The target is the molybdopterin synthase catalytic subunit from Crustacea: MNSILLTHEKLDIAKIERSVTDSGTGATSIFIGTTRDHFHNRKVKKLSYEAYESMAVKEIEKLCSDTRKTWNIINIAVHHRLGDVPVKEVSVVIAASSAHRKESLAAINYLIDNLKAKVPIWKKEIYEDGYSEWKANCDCNWVPKNHK

The starting antibody Fv is: VH: EVKLHQSGAELVNPGASVKISCKAPGYSSNSLIVEWVKQRPGHGLEWIGEIDENDQTANYNEKFKDKATFTADTSSNTAYMQLSSLTSDDSAVYYCAKLRFIYWGQGTTVTVSS VL: DIELTQSPSSMYASLGERVTITCKASQDVGLVLNWFQQKPGKSPKTLIYHAKYLLDGVPSRFSGSGSGQDYSLIISSLEFEDMGIYYCLQVRIAPLTFGGGTKLELK

Predicted structure:
Amino acid sequence: MNSILLTHEKLDIAKIERSVTDSGTGATSIFIGTTRDHFHNRKVKKLSYEAYESMAVKEIEKLCSDTRKTWNIINIAVHHRLGDVPVKEVSVVIAASSAHRKESLAAINYLIDNLKAKVPIWKKEIYEDGYSEWKANCDCNWVPKNHK
Amino acid sequence: EVKLHQSGAELVNPGASVKISCKAPGYSSNSLIVEWVKQRPGHGLEWIGEIDENDQTANYNEKFKDKATFTADTSSNTAYMQLSSLTSDDSAVYYCAKLRFIYWGQGTTVTVSS
Amino acid sequence: DIELTQSPSSMYASLGERVTITCKASQDVGLVLNWFQQKPGKSPKTLIYHAKYLLDGVPSRFSGSGSGQDYSLIISSLEFEDMGIYYCLQVRIAPLTFGGGTKLELK
Repeated sequence: MNSILLTHEKLDIAKIERSVTDSGTGATSIFIGTTRDHFHNRKVKKLSYEAYESMAVKEIEKLCSDTRKTWNIINIAVHHRLGDVPVKEVSVVIAASSAHRKESLAAINYLIDNLKAKVPIWKKEIYEDGYSEWKANCDCNWVPKNHK
Repeated sequence: EVKLHQSGAELVNPGASVKISCKAPGYSSNSLIVEWVKQRPGHGLEWIGEIDENDQTANYNEKFKDKATFTADTSSNTAYMQLSSLTSDDSAVYYCAKLRFIYWGQGTTVTVSS
Repeated sequence: DIELTQSPSSMYASLGERVTITCKASQDVGLVLNWFQQKPGKSPKTLIYHAKYLLDGVPSRFSGSGSGQDYSLIISSLEFEDMGIYYCLQVRIAPLTFGGGTKLELK
């Protein structure tokens, strides 16, 4: 079962964890993304997220399907908050359950990397000094892959 | 599909003001930022600025800060742009857009008489 | 301000031909670049967001590529309905800026 949600409401981590639990679950892996108070030595005020929701849901569904082709995963949840996400607040929760830990750990790593690389979610970085910019949802040394 | 509806064409005298509306469907709630754009033949497209409908925070292109004023009515999902002290240079088609320009309005033609 | 330079400014192409339009930014726009089409007398229609992702309802013959400062819009096999003006737009940093446009006409 795949649970996919884009919402302007705060994410309920405990509810998401319960939603992927199954009688055959030996391991559940969870990734929680939060807003840091800085990027590249610059103080962050908040992040603001926007998504092309119809396409984002389709891309996340495809991502879940691709994950299951590689690993035997029981349940997946991918929940992303939209709008303003202040410092310390949660922007994304990904949960994957499996019989054994290796599958769910590998799945989580794959899901978060490809969510940031392939899914049309933008973030606006709003800094304490008043500077702001929009970015693709890749916020590390991850190199975006050209579509060719 | 989200459809943005703009107010109709305006023919106005120099020195007057005009107010253009941009209404989004009530079910389109995934973006609160409305972008405004000017298009003139031979001058391409110019970003006028944007407004966050939720908190009324506006960010203006410096070129237009003394020309345009943005407001919004969240209850009606309608954003407004007022253009003041109109001259012939303000004759153009004006567009609104949402969701980082994925959705565009149909445009509003403003003609300032000579 | 980030300047976007499109090439070519205009072109003629035949049905079925592969068309490539380029957009060069004066600085890195981090894939936060859109492509849109505008037909005479019509409002703009966005084709591609995030440099490479097609919007719903955009034919698969359209594709986008690039990174950093250099981006391309590709039409793999030109159709009659593809006539119009194509623009790039950077949405990374205010003021948001547009390319000068590329007018595509059929032979």

Numbering is sequential along each chain. Binder residues are marked VH or VL, and unmarked residues belong to the target. Every structure and binding outcome here is computed, not measured.

The site combines the target's aromatic Y52, W122 and W134 with charged neighbors. VH L99, VH I102, VL Y49 and VL L55 gather around Y52, while VH R100 and VL V32 lie against W134. Salt bridges join VH E50 to K124, VL D56 to K58, and VL R92 to E133.

## Candidate 1: VH 99, VL 54

The way I see it, L to H at VH position 99 with L to P at VL position 54 is a predicted loss for binding. VH L99, in CDR-H3, rests against the target's E50, A51 and Y52, while VL L54 only grazes M55. The mutant has no reliable pose. A polar ring may fit the leucine's place poorly, or proline may distort CDR-L2. The starting design stays.

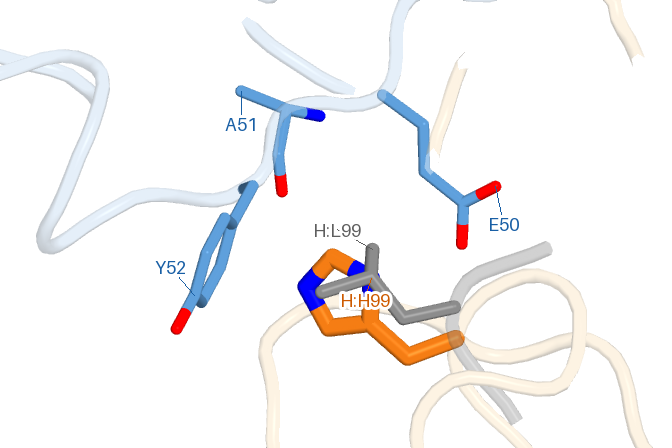
L to H at VH position 99 near target E50, A51 and Y52, with the old side chain gray, the new one orange and target residues blue. Only one of the repeated predictions is pictured each time, with dashes for its possible hydrogen bonds; the text counts only contacts that most of the models share.

## Candidate 2: VH 33 and 99, VL 49

Honestly, combining I to L at VH position 33, L to R at VH position 99 and Y to L at VL position 49 looks like a large step backward in predicted binding. No dependable pose emerges. VH I33 has little contact to lose, but VH L99 and the framework residue VL Y49 both cover Y52. Adding charge there while removing a ring plausibly spoils the packing. All three mutations are dropped.

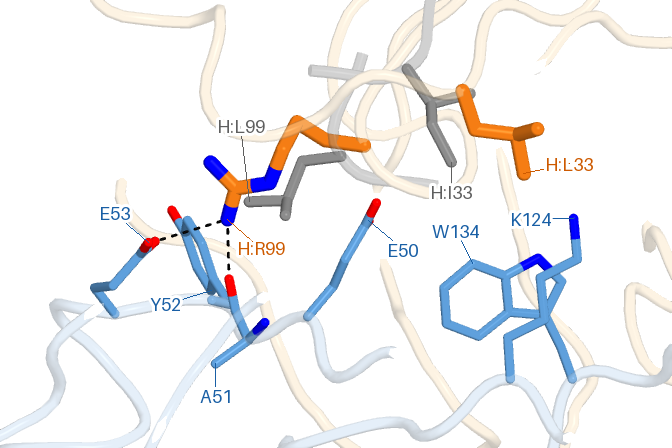
L to R at VH position 99 and I to L at VH position 33, with target E50, Y52 and W134.

## Candidate 3: VH 30 and 100, VL 92

With N to K at VH position 30, R to G at VH position 100 and R to S at VL position 92 installed, the binder is predicted to be inferior. The original residues meet E53, W134 and E133, respectively. The new pose is too uncertain to read, but glycine and serine would give up much of the arginines' surface, and the salt bridge to E133. The starting design remains.

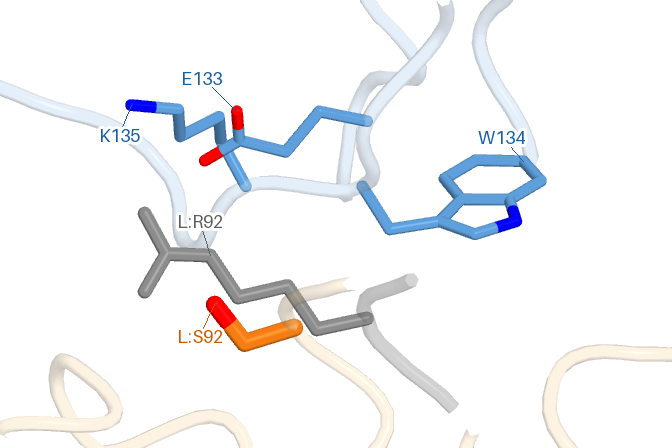
R to S at VL position 92, beside target E133, W134 and K135.

## Candidate 4: VH 32 and 100

The variant with L to R at VH position 32 and R to Q at VH position 100 should bind more tightly than the best design so far, by prediction. VH L32, in CDR-H1, has no steady partner, whereas arginine forms a salt bridge with D84. VH Q100 keeps the W134 contact and adds W122. Either could help, and both are carried forward.

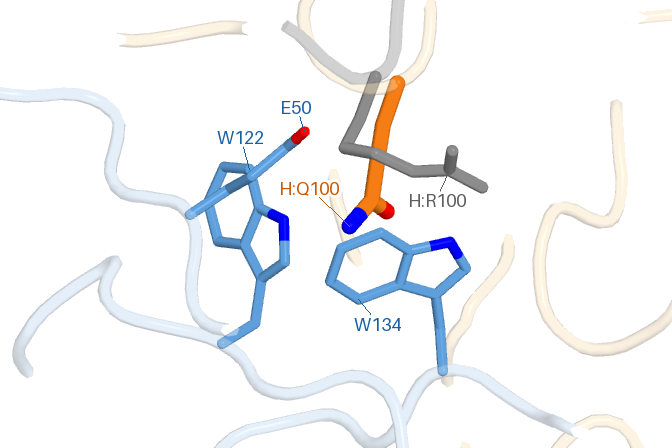
R to Q at VH position 100, with target E50, W122 and W134.

## Candidate 5: VH 50, VL 54

As for E to Y at VH position 50 with L to I at VL position 54, the binder ends up with worse predicted binding. The tyrosine, in CDR-H2, lies against K124 and hydrogen bonds to it and S132, but cannot replace the salt bridge. VL I54 still only brushes M55. VH I33 gains contact with W134 as VL V32 and VL R92 lose theirs, so the cost may extend beyond the charge pair. Neither mutation is kept.

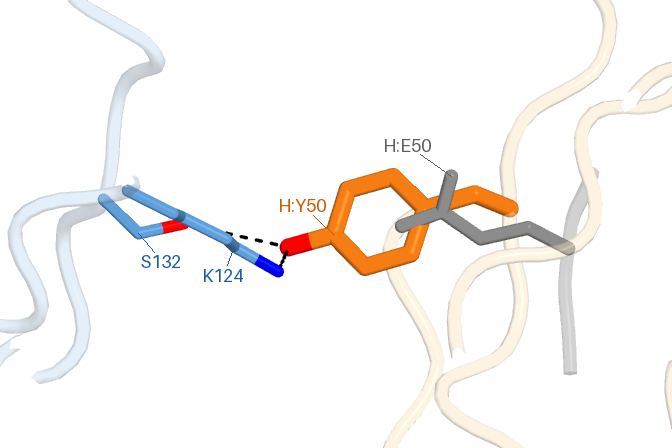
E to Y at VH position 50, with target K124 and S132.

## Candidate 6: VH 100 and 103, VL 49

In this model, Q to R at VH position 100, Y to I at VH position 103 and Y to F at VL position 49 appear to leave binding no better or worse. Arginine touches the same tryptophans as glutamine, and VH 103 loses only a faint contact. VL F49 keeps W122 but lets go of Y52 and P120. The K124 salt bridge and some VH L99 packing also go, so the contacts do not explain the tie. The best design so far is unchanged.

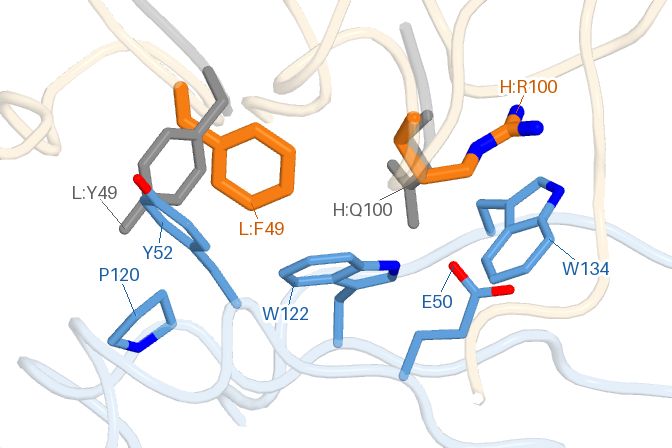
Q to R at VH position 100 and Y to F at VL position 49, with target Y52, P120, W122 and W134.

## Candidate 7: VH 100

The way I see it, Q to W at VH position 100 is a loss for predicted binding. The large ring keeps W122 and W134 and reaches K135 and A136. However, VL V32 loses W134 and K135, and VL Y53 loses its hydrogen bond to the A117 backbone. Tryptophan seems to take space the light chain was using, so glutamine stays.

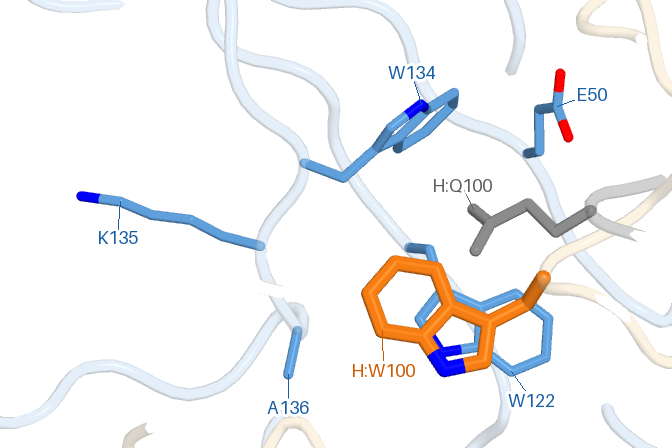
Q to W at VH position 100, with target W122, W134, K135 and A136.

## Candidate 8: VH 100 and 102, VL 50

Honestly, the mutant with Q to W at VH position 100, I to Y at VH position 102 and H to V at VL position 50 looks like a major step backward in the model. All three original residues touch W122, and the mutant finds no convincing pose. Two larger rings may crowd this patch while valine withdraws contact from it. None is retained.

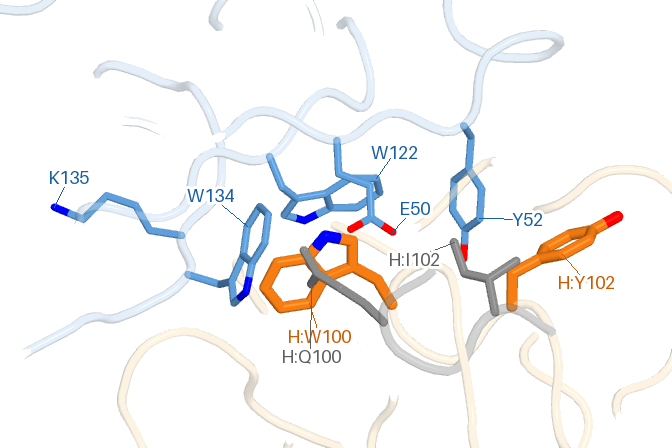
Q to W at VH position 100 and I to Y at VH position 102, with target Y52, W122 and W134.

## Candidate 9: VH 52

With D to Q at VH position 52 installed, the binder is expected to prove superior. The CDR-H2 aspartate has no steady partner, while the longer, neutral glutamine hydrogen bonds to D84. Removing a negative charge near that acid probably helps too. VH R32 gives up its D84 salt bridge and settles against H8, so that bridge is evidently dispensable. This becomes the best design so far.

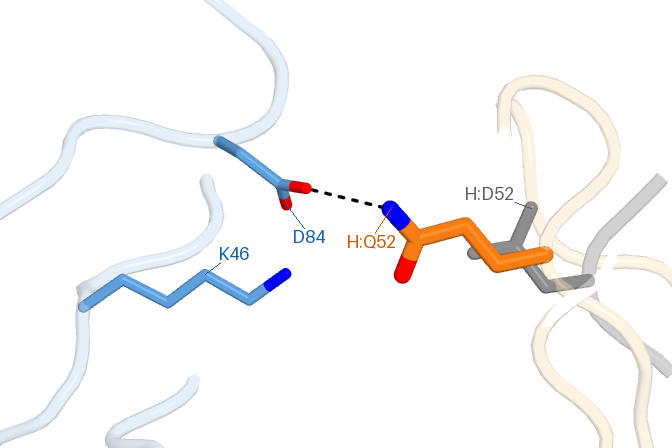
D to Q at VH position 52, with target K46 and D84.

## Candidate 10: VH 33

The variant with I to L at VH position 33 should bind about as well as the best design so far, by prediction. Both isomers only skim the target's E50 and W134, so moving the branch changes little. Isoleucine stays.

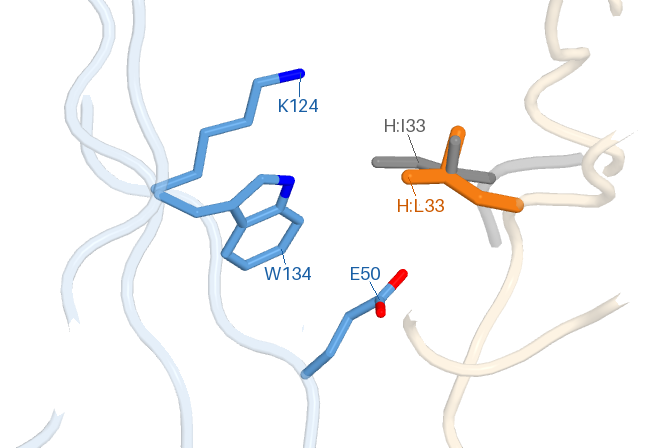
I to L at VH position 33, with target E50, K124 and W134.

## Candidate 11: VL 31 and 32

As for L to M at VL position 31 with V to I at VL position 32, the binder ends up binding worse in the model. In CDR-L1, methionine loses a light touch on A136, and isoleucine meets W134, K135 and A136 just as valine does. These small contact changes do not explain the decline. Both mutations are discarded.

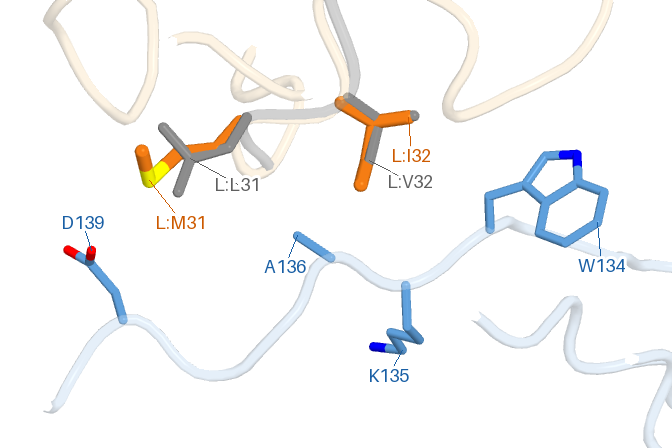
V to I at VL position 32 and L to M at VL position 31, with target W134, K135 and A136.

## Candidate 12: VH 31 and 33, VL 92

In this model, S to P at VH position 31, I to L at VH position 33 and R to K at VL position 92 appear to leave the binder better at binding. Proline gives up serine's hydrogen bond to the target's E50, but the VH L33 backbone makes one. VH S28 gains a backbone hydrogen bond to H8, and VH S29 a hydrogen bond to E53, perhaps because proline reshapes CDR-H1.

In CDR-L3, VL K92 still lies against E133 and pairs backbones with W134. It loses arginine's salt bridge, but also the close approach to positive K135. Leucine alone made no difference, so the gain probably needs at least one of the other mutations. All three are carried forward.

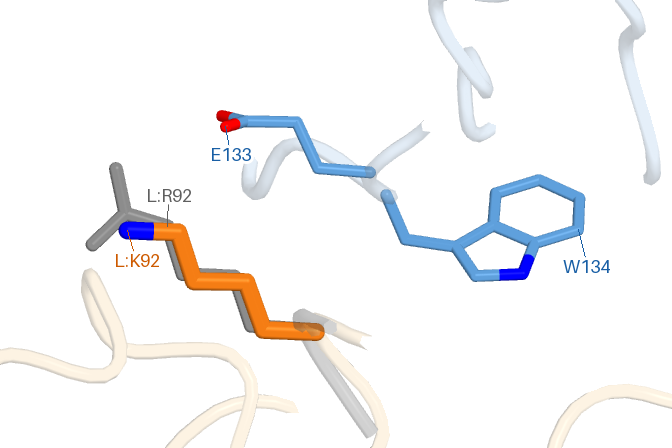
R to K at VL position 92, with target E133 and W134.

## Candidate 13: VL 92

The way I see it, K to D at VL position 92 is a heavy predicted loss for binding. Aspartate puts a negative charge beside E133, and both the packing there and the backbone bond to W134 disappear. The pose shifts, taking VH Q100 and VL V32 off W134. Charge repulsion is the likely cause, and lysine stays.

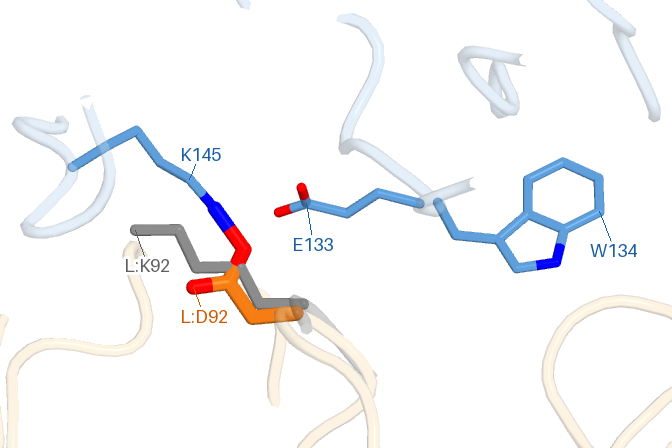
K to D at VL position 92, with the old binder laid onto the new pose beside target E133, W134 and K145.

## Candidate 14: VL 93

Honestly, the mutant with I to N at VL position 93 looks like a wash for predicted binding. Asparagine keeps isoleucine's contact with Y131 and adds E133, suggesting that this position need not be hydrophobic. The mutation is not adopted.

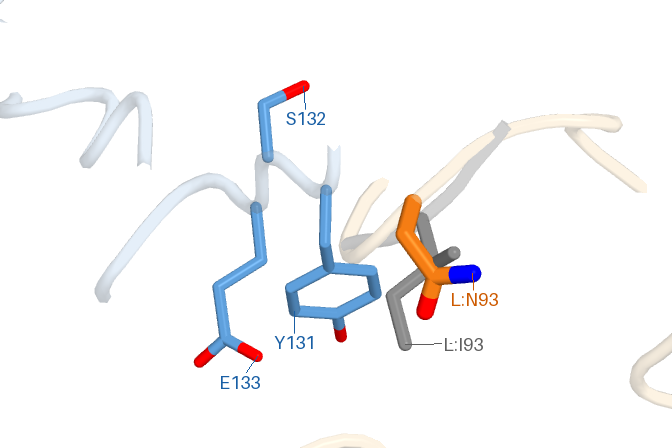
I to N at VL position 93, with target Y131, S132 and E133.

## Candidate 15: VL 49 and 55

With Y to L at VL position 49 and L to M at VL position 55 installed, the binder is expected to prove inferior. VL L49 keeps W122 but loses Y52 and P120, while VL M55 still touches Y52. VL D56 loses its backbone hydrogen bond to Y52 and its salt bridge with K58. Phenylalanine at VL 49 shed the same packing in a candidate that tied, so the missing ring or the disturbed CDR-L2 may matter more. Neither mutation is kept.

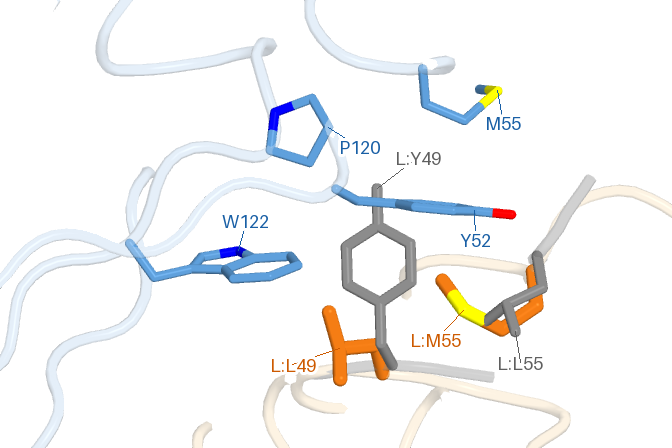
Y to L at VL position 49 and L to M at VL position 55, with target Y52, M55, P120 and W122.

## Candidate 16: VH 28, 31 and 32

The variant with S to F at VH position 28, P to I at VH position 31 and R to K at VH position 32 should bind less tightly than the best design so far, by prediction. VH F28 loses the backbone bond to H8, while positions 31 and 32 keep their contacts. VH N30 takes over hydrogen bonding to H8 and E53, but VH Q52 loses D84. The rearranged loop seems a poorer fit, and the mutations are dropped.

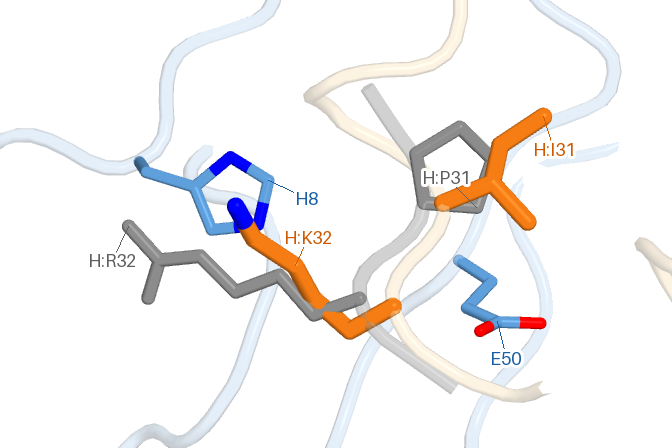
R to K at VH position 32 and P to I at VH position 31, with target H8 and E50.

## Candidate 17: VH 99 and 103

As for L to M at VH position 99 with Y to I at VH position 103, the binder ends up with far worse predicted binding. Leucine spans the target's E50, A51, Y52 and W122, whereas methionine holds only Y52. Heavy-chain hydrogen bonds to H8, E53 and D84 also vanish. VH I103 brushes Y52 as tyrosine does and appeared earlier in a tie, so the loss of leucine's branched shape is the likelier cause. Both are rejected.

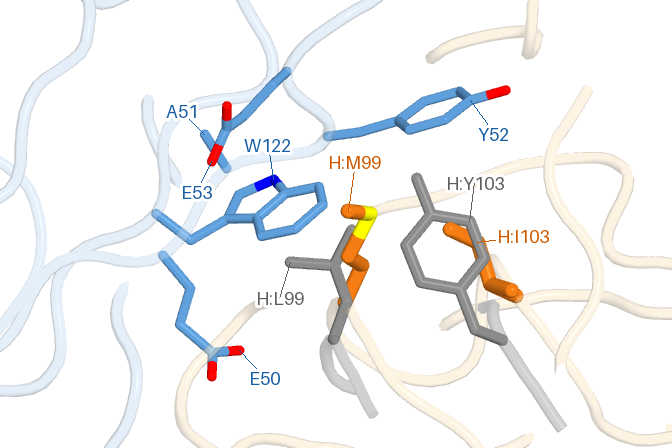
L to M at VH position 99 and Y to I at VH position 103, with target E50, A51, Y52 and W122.

## What the target wants

The best design overall is candidate 12, which has a confidently modelled interface and is predicted to bind far better than the start. It carries VH P31, R32, L33, Q52 and Q100, plus VL K92: VH: EVKLHQSGAELVNPGASVKISCKAPGYSSNPRLVEWVKQRPGHGLEWIGEIQENDQTANYNEKFKDKATFTADTSSNTAYMQLSSLTSDDSAVYYCAKLQFIYWGQGTTVTVSS VL: DIELTQSPSSMYASLGERVTITCKASQDVGLVLNWFQQKPGKSPKTLIYHAKYLLDGVPSRFSGSGSGQDYSLIISSLEFEDMGIYYCLQVKIAPLTFGGGTKLELK

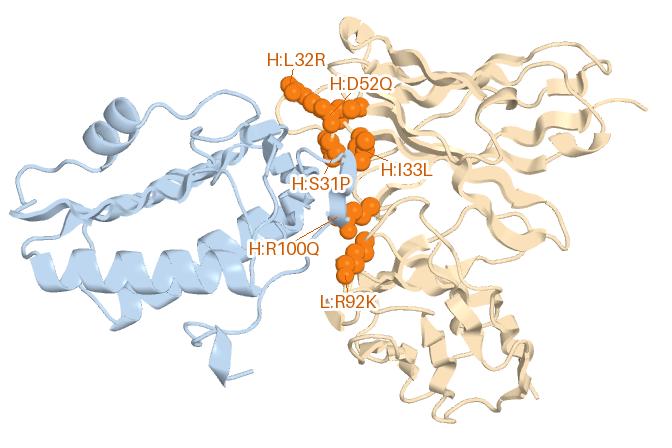
The final complex, with the target pale blue, the binder pale orange and side chains that differ from the start as orange spheres.

The predictions favor close, mostly hydrophobic packing on the target's Y52, W122 and W134. That means keeping leucine at VH 99, isoleucine at VH 102, an aromatic ring at VL 49, and VL V32, H50 and L55, although these were tested only in combinations. VH 100 suits glutamine or arginine, which leave room for the light chain.

Around that core, the predictions favor acids at VH 50 and VL 56 facing K124 and K58, a neutral hydrogen bond donor at VH 52 facing D84, and a long basic side chain at VL 92 beside E133. CDR-H1 does well with VH P31 and R32 in a loop that reaches the target's H8, E50 and E53. VH 33 and VL 93 tolerate the swaps tried.

The changes to avoid, on these predictions, are an acid at VL 92, tryptophan at VH 100, and replacing VH L99. Extra contact at one position is of little use when it displaces the neighbors.